User: The target is a DUF4476 domain-containing protein from Flavobacteriaceae.

Target sequence: MKMKNYFWIIFVLLIITSCQFNKQKEEKYYPFTDLEISAIKKDSENNFEIKDSAAIQEISSFLKKLSSEDLIKGKRLHGAEKLCDIIIKNSTDDDIQIFISSHKKDGITADFLQERQADNFTYFLGRLYDANKFVHLFEKHGLNCDE

Starting minibinder: DYIDFEALFENADAETILQVLKEYDFDIDDFAKAAGALIKNSSKFSLKSFLRIYDAVLDTLTKLYDRDEIDDDIFKTNKRDLLRAKDEYIEAVS

Predicted starting complex, target first:
Amino acid sequence: MKMKNYFWIIFVLLIITSCQFNKQKEEKYYPFTDLEISAIKKDSENNFEIKDSAAIQEISSFLKKLSSEDLIKGKRLHGAEKLCDIIIKNSTDDDIQIFISSHKKDGITADFLQERQADNFTYFLGRLYDANKFVHLFEKHGLNCDE
Amino acid sequence: DYIDFEALFENADAETILQVLKEYDFDIDDFAKAAGALIKNSSKFSLKSFLRIYDAVLDTLTKLYDRDEIDDDIFKTNKRDLLRAKDEYIEAVS
């Protein structure tokens, strides 16, 4: 009996029959293309919500102008001071969580996360650096991160 | 490239899991998808098997964090989700 031939046949059969998790190099997922915001909340336990349609449209327009190059998947940043936890309620897909932080070296950053219900796991979509304009946009509509 | 994640998470330690992920060029999103699928389908597992999978996933996530491969927000959010899933599993089987 040629063990090498059996090993190869078994290996090929395992590959063919084990298709339930097929690794694909997919394009970077970018959830903002189909984004439909119904509300914007500061912290999930906070009763404050932005529901004004003009405010939502302005914030939505900002988010839709971001590209995959604007959201950087970097390694851990040390020394961050959390300023704000924001929830973007999305009616077309899972909600987006935004953690805004201040760093001595890197300034204001916004980390974009999404808890994907299909996967029961939260994905890091990327970090927006120089996020002062983004924070100011929320402040314009009554959502203050300094407090 | 195919990995039997159920067998991997149930039987391997976090260091071995990380080595397999690296060897097959799987990133954190691939890990998250595989781990989440197993936890979501937890009703098919005995308590012993579930806890081994849960511990393996949490230990792997913790090692990624300790190695600075993932940020505070990712680690804290996913750890919270794992603890919630464990509590839900235990409630369901009790």

Expert: All structures and changes in binding discussed here are computed predictions, not experimental observations.

User: What does Asp29→Ile/Asp72→Glu do to the binder?

Expert: Asp29, in helix 3, forms a salt bridge with target Lys73 and rests against target Tyr123. Asp72, in helix 5, pairs with target Arg76. The mutant is inferior by the score and has no reliable pose. Isoleucine cannot form a salt bridge, a plausible cost, though the longer glutamate may also contribute.

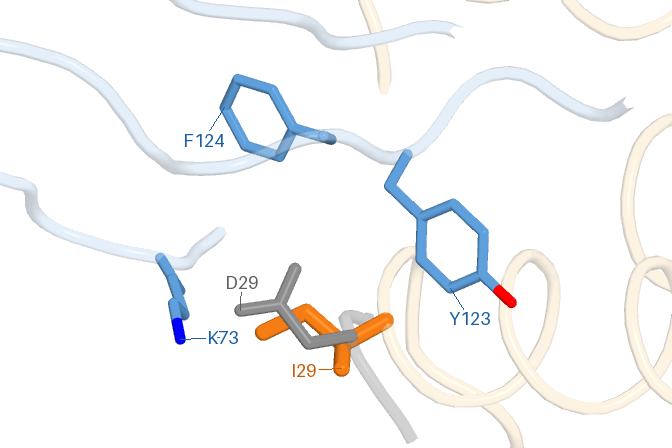
Asp29→Ile near target Lys73, Tyr123 and Phe124, with the old side chain gray, the new one orange and target residues blue. Here and below, any dashes link polar atoms that lie close in one sampled model; a bond that most other predictions lack is treated as absent in the text.

User: What about Phe5→Tyr/Phe26→Tyr?

Expert: Phe5, in helix 1, lies against target Phe21, and the loop residue Phe26 against target Lys23. Predicted affinity is essentially unchanged. Neither tyrosine keeps a persistent contact, and binder Asp25 loses its backbone hydrogen bond to Lys23, so this patch probably contributes little.

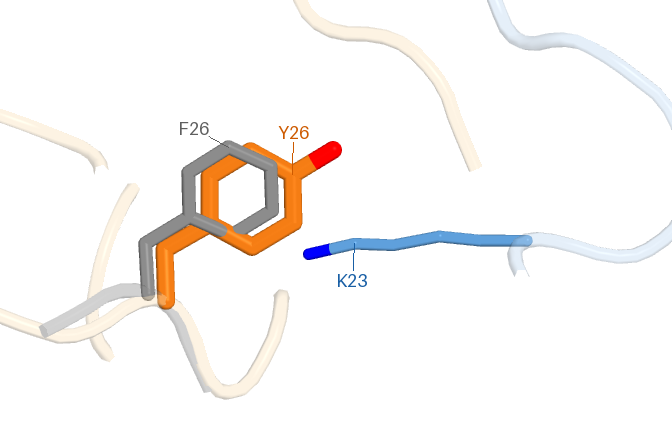
Phe26→Tyr beside target Lys23, with the old binder laid onto the new pose.

User: How does Ile39→Val/Ile74→Met fare?

Expert: Ile39, in helix 3, only grazes target Asn120, while Ile74, in helix 5, sits against target Leu113 and Phe124. The pair is expected to reduce affinity. No dependable pose emerges, but a long, flexible methionine may fit that hydrophobic strand surface less well than a branched side chain.

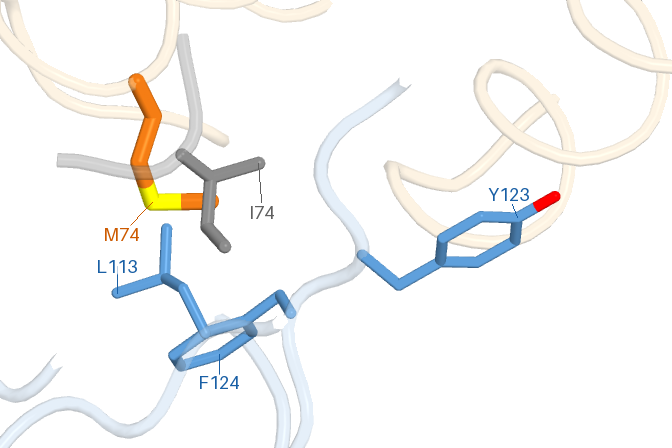
Ile74→Met with target Leu113, Tyr123 and Phe124.

User: And Asp71→Tyr/Asn78→Glu?

Expert: The loop residue Asp71 touches target Arg76, hydrogen-bonds to the Leu77 backbone and pairs with Arg127, but lies near the like-charged Asp111. Asn78, in helix 5, meets target Phe121 and Thr122, bonding to the latter's backbone. By the score, this mutant is inferior, and its placement is uncertain. Tyrosine may crowd the loop, or glutamate may bring an unwelcome charge beside Phe121.

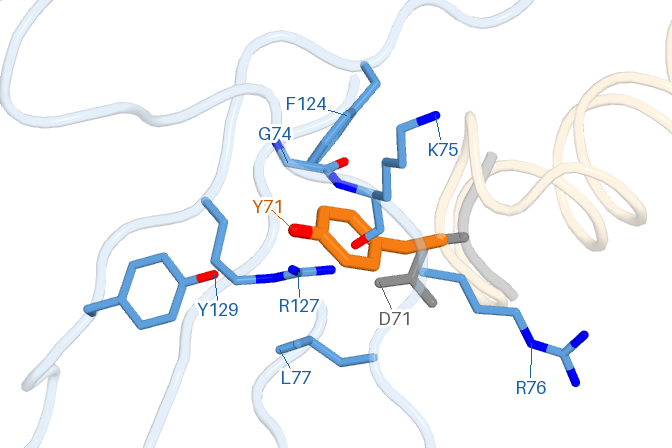
Asp71→Tyr laid onto the earlier pose, near target Arg76, Leu77 and Arg127.

User: What happens with Ala32→Gly/Asp71→Gly?

Expert: Ala32, in helix 3, rests on target Phe121 and Tyr123, and Asp71 still has its mixed surroundings by target Arg76, Asp111 and Arg127. This mutant is expected to enhance affinity and becomes the incumbent. Both glycines make only faint contact, but the pose shifts: binder Ile28 gains target Phe124, while binder Phe31 and Ile39 gain Phe121. Removing side chains may let helix 3 settle against these rings and ease repulsion from Asp111, though neither substitution is tested alone.

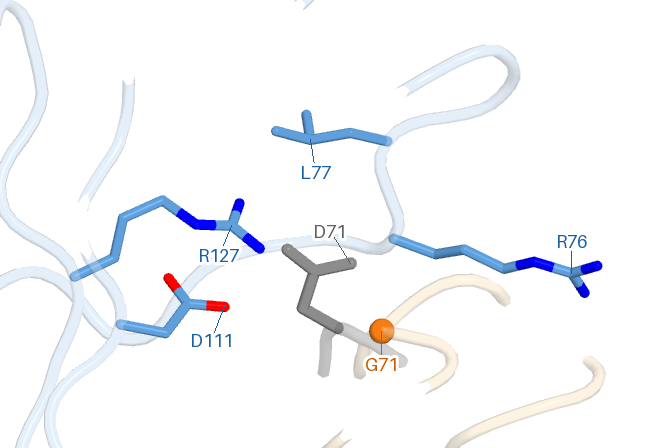
Asp71→Gly with target Arg76, Leu77, Asp111 and Arg127.

User: On that background, what does Tyr2→Trp/Ala35→Leu give?

Expert: Tyr2, in the opening loop, now contacts target Gln24, and Ala35, in helix 3, contacts target Phe121. The result is far inferior by the score, with no trustworthy pose. Leucine may be too large for the space against Phe121, although the tryptophan could also be responsible.

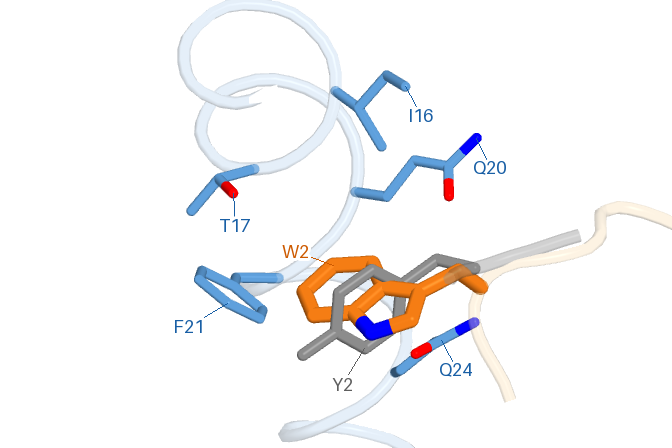
Tyr2→Trp laid onto the earlier pose, near target Gln20, Phe21 and Gln24.

User: What of Phe31→Trp/Gly32→Ile, both in helix 3?

Expert: Phe31 leans on target Phe121, and Gly32 just brushes that ring and Tyr123. A large reduction in affinity is expected. The complex cannot be placed with confidence, but added bulk at neighboring positions plausibly holds the helix away from the target's aromatic strand.

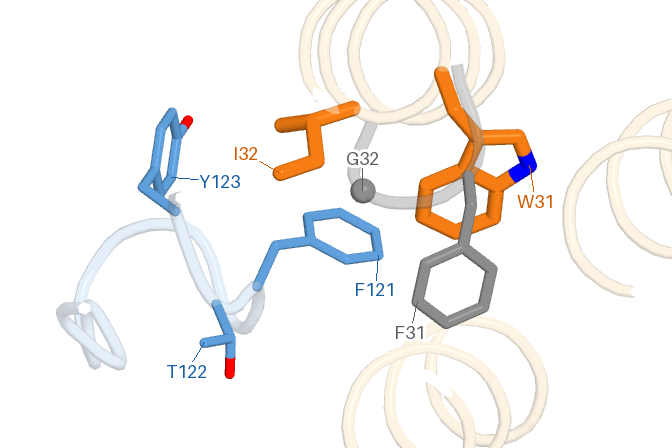
Gly32→Ile and Phe31→Trp facing target Phe121, Thr122 and Tyr123.

User: How about Glu69→Gln/Ile70→His?

Expert: These loop residues lightly touch target Gly74 and Arg76, and Glu69 also grazes Lys75. The mutant scores as far inferior to the incumbent and lacks a reliable pose. Such faint contacts do not explain the loss. Removing an acid beside a basic target loop might matter, as might altering the binder loop's shape.

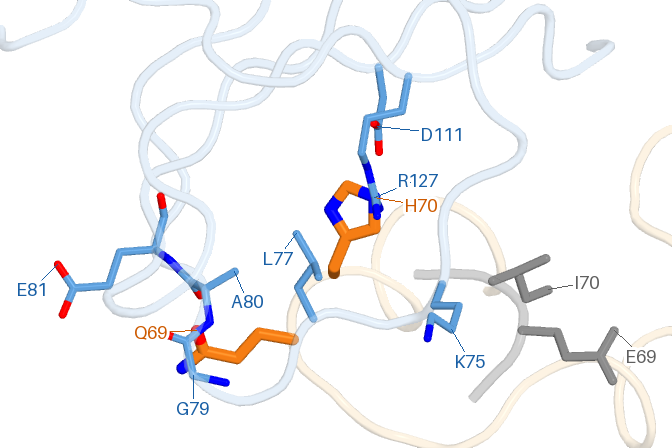
Glu69→Gln and Ile70→His laid onto the earlier pose, near target Lys75, Leu77 and Arg127.

User: What is predicted for Ile28→Leu/Ala35→Gln?

Expert: Within helix 3, Ile28 meets target Phe124 and Ala35 meets target Phe121. These substitutions are expected to reduce affinity sharply, and no convincing pose results. Both mutants that enlarge Ala35 fare badly, suggesting a tight space, but each carries another substitution.

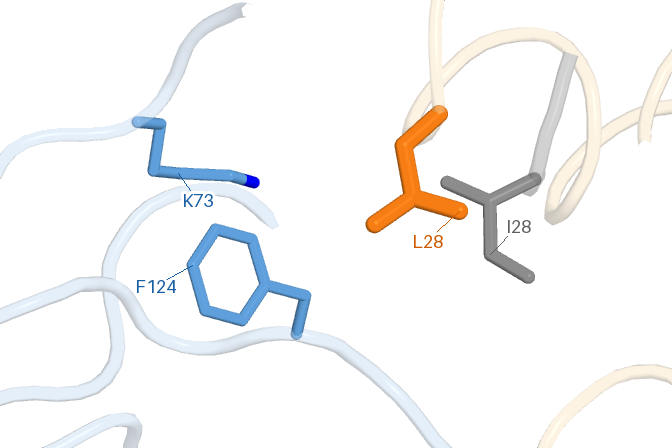
Ile28→Leu near target Lys73 and Phe124.

User: And Asp68→Arg/Leu82→Met?

Expert: The loop residue Asp68 holds target Arg76 through a salt bridge and a backbone hydrogen bond, and also bonds to His78. Leu82, in helix 5, touches target Phe121. The score rates the mutant inferior. Met82 keeps its contact, but Arg68 only skims target Ala80 and Phe99, and the shifted binder loses salt bridges to target Lys73 and Lys82. Reversing the charge beside Arg76 is the likelier cause.

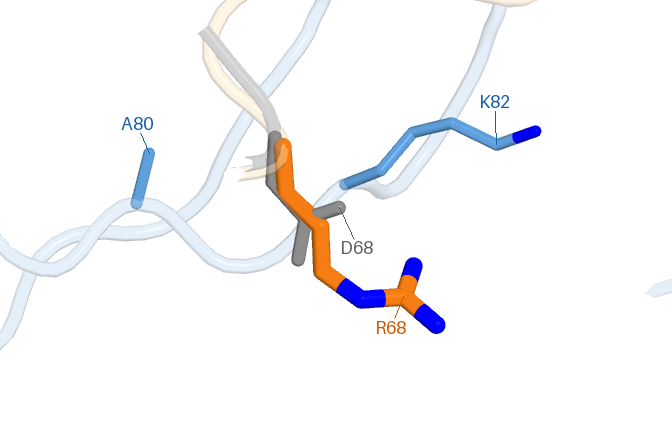
Asp68→Arg near target Ala80 and Lys82, with the old binder laid onto the new pose.

User: What does Asp72→Ser/Ile74→Met do?

Expert: Asp72 pairs with target Arg76, and Ile74 covers target Leu113 and Phe124. Affinity is expected to fall. Ser72 finds no lasting partner, while Met74 keeps Phe124 but trades Leu113 for target Asp111. Both the lost salt bridge and the poorer hydrophobic match could contribute.

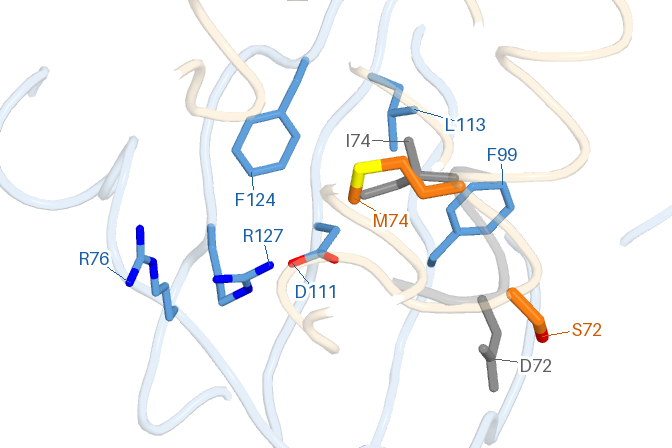
Ile74→Met and Asp72→Ser with target Arg76, Asp111, Leu113 and Phe124.

User: How does Asp4→Tyr/Thr77→Lys compare?

Expert: Asp4, in the opening loop, grazes target Gln20 and Lys23, while Thr77, in helix 5, sits against target Thr122. This pair is inferior by a wide margin in the score and yields no dependable pose. A long, charged lysine may not fit where a compact threonine meets the strand, though Tyr4 cannot be excluded.

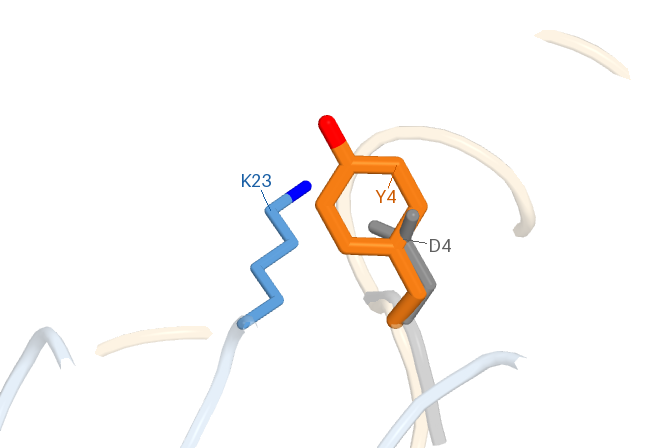
Asp4→Tyr laid onto the earlier pose, beside target Lys23.

User: What about Gly36→Phe/Tyr65→Asp?

Expert: Gly36, in helix 3, lies just within reach of target Tyr123. Tyr65, in helix 4, rests against target Arg76 and hydrogen-bonds to it. The mutant is expected to reduce affinity greatly, and its pose is unresolved. Phenylalanine may obstruct the approach of helix 3, while aspartate gives up the ring that supports the arginine.

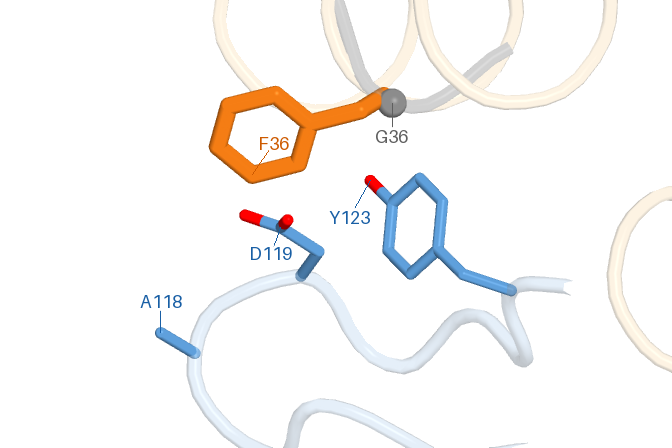
Gly36→Phe laid onto the earlier pose, near target Ala118, Asp119 and Tyr123.

User: And Ile74→Val/Asn78→Trp?

Expert: In helix 5, Ile74 contacts target Leu113 and Phe124, while Asn78 touches target Phe121 and bonds to the Thr122 backbone. The mutant is far superior by the score and takes over as the incumbent. Trp78 retains both interactions, and Val74 only brushes target Phe99 and Asp111. The pose shifts so that binder Glu69 and Gly71 form backbone hydrogen bonds with target Leu77, which binder Ile28 now touches too. Binder Phe31 and Leu82 leave Phe121. The broad indole may cover that ring better while valine makes room, but their contributions cannot be separated.

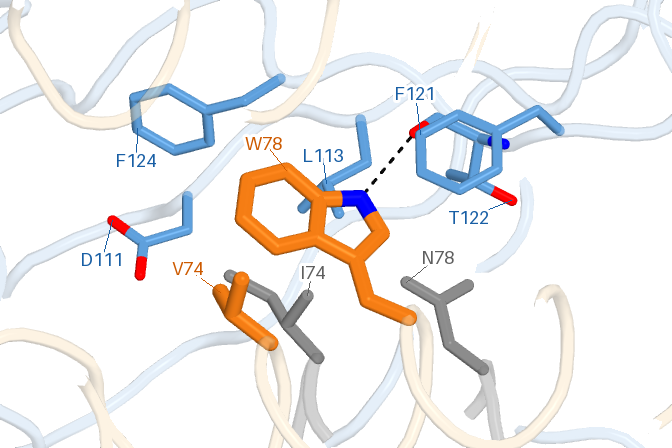
Asn78→Trp and Ile74→Val with target Leu113, Phe121, Thr122 and Phe124.

User: From there, what does Tyr2→Asn/Trp78→Asn do?

Expert: Tyr2 now rests on target Asn22, and Trp78 engages target Phe121 and the Thr122 backbone. A steep drop in affinity is expected, with no reliable pose. This fits an important role for tryptophan, at least alongside Val74, although losing Tyr2 confounds the comparison.

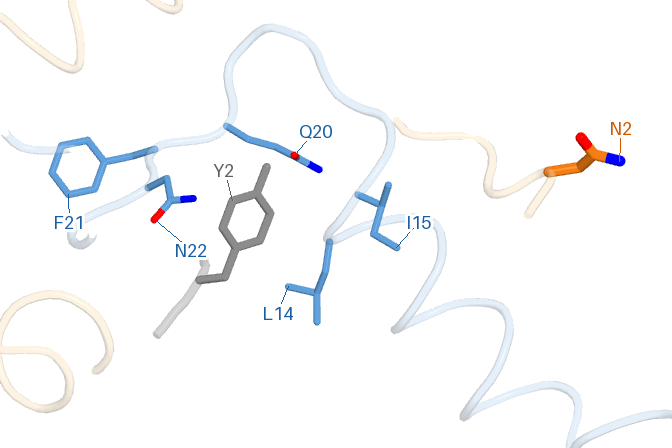
Tyr2→Asn laid onto the earlier pose, near target Gln20, Phe21 and Asn22.

User: What happens with Arg84→Tyr/Glu88→Tyr?

Expert: Both helix 5 residues hydrogen-bond to target Asn120, and Arg84 also forms a salt bridge with target Glu115. By the score, the mutant is far inferior. Neither tyrosine holds a stable contact, the pose moves, and binder Lys40 loses its salt bridge to target Asp119. This polar edge appears to suit flexible, charged partners better than rings.

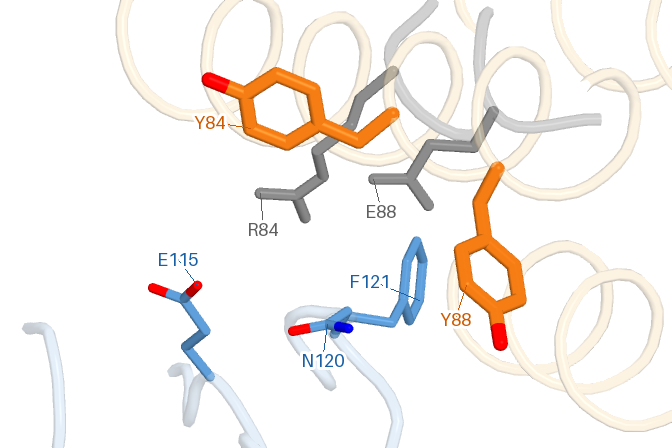
Arg84→Tyr and Glu88→Tyr near target Glu115, Asn120 and Phe121.

User: And Gly32→Ser/Lys44→Arg?

Expert: In helix 3, Gly32 skims target Phe121 and Tyr123, while Lys44 has no consistent partner. The mutant is about level by the score, so the incumbent stays. Ser32 touches target Phe124 and bonds to its backbone, and Arg44 remains unengaged. In the shifted pose, binder Asp25 gains a salt bridge to target Arg76, but Lys40 loses its own to target Asp119. Gains and losses may cancel.

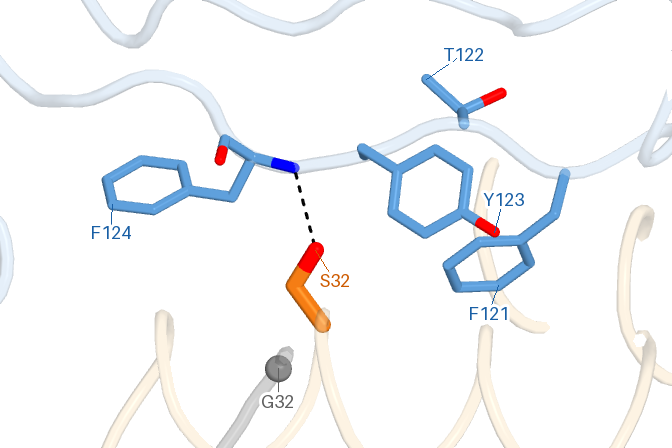
Gly32→Ser with target Phe121, Thr122, Tyr123 and Phe124.

User: Which design is best overall, and what does this target want?

Expert: The best carries Ala32→Gly/Asp71→Gly/Ile74→Val/Asn78→Trp. It is far superior to the start by the score, and its interface is predicted with confidence.

Final sequence: DYIDFEALFENADAETILQVLKEYDFDIDDFGKAAGALIKNSSKFSLKSFLRIYDAVLDTLTKLYDRDEIGDDVFKTWKRDLLRAKDEYIEAVS

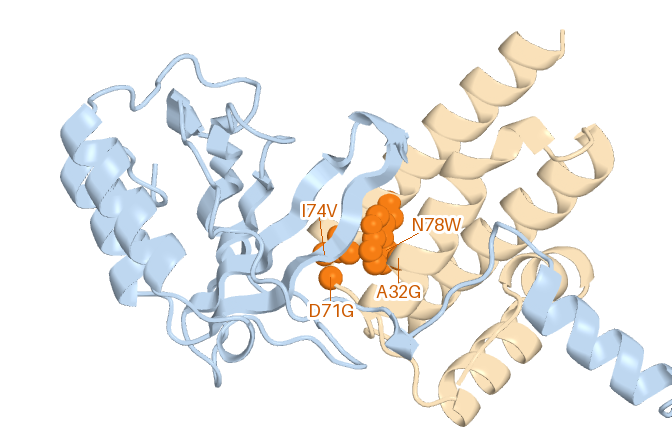
The final complex, with the target pale blue, the binder pale orange and side chains that differ from the start as orange spheres.

Because the substitutions come in pairs, single-position preferences are inferences. Against target Phe121 and Thr122, the predictions favor tryptophan at binder position 78, accompanied by valine at 74 and a compact threonine at 77. The facing side of helix 3 seems to need small residues: glycine or serine at 32, alanine at 35 and glycine at 36.

Along the target's Lys73 to Leu77 loop, the predictions favor backbone pairing through binder Glu69 and Gly71, hydrophobic contact from Ile28, and retained acids at 29, 68 and 72. At the polar edge, they favor binder Arg84 and Glu88 facing target Glu115 and Asn120, with binder Lys40 near target Asp119.

They argue against bulk on that face of helix 3, methionine at 74, positive charge at 68 or 77, and aromatic rings in place of the charged pair at 84 and 88.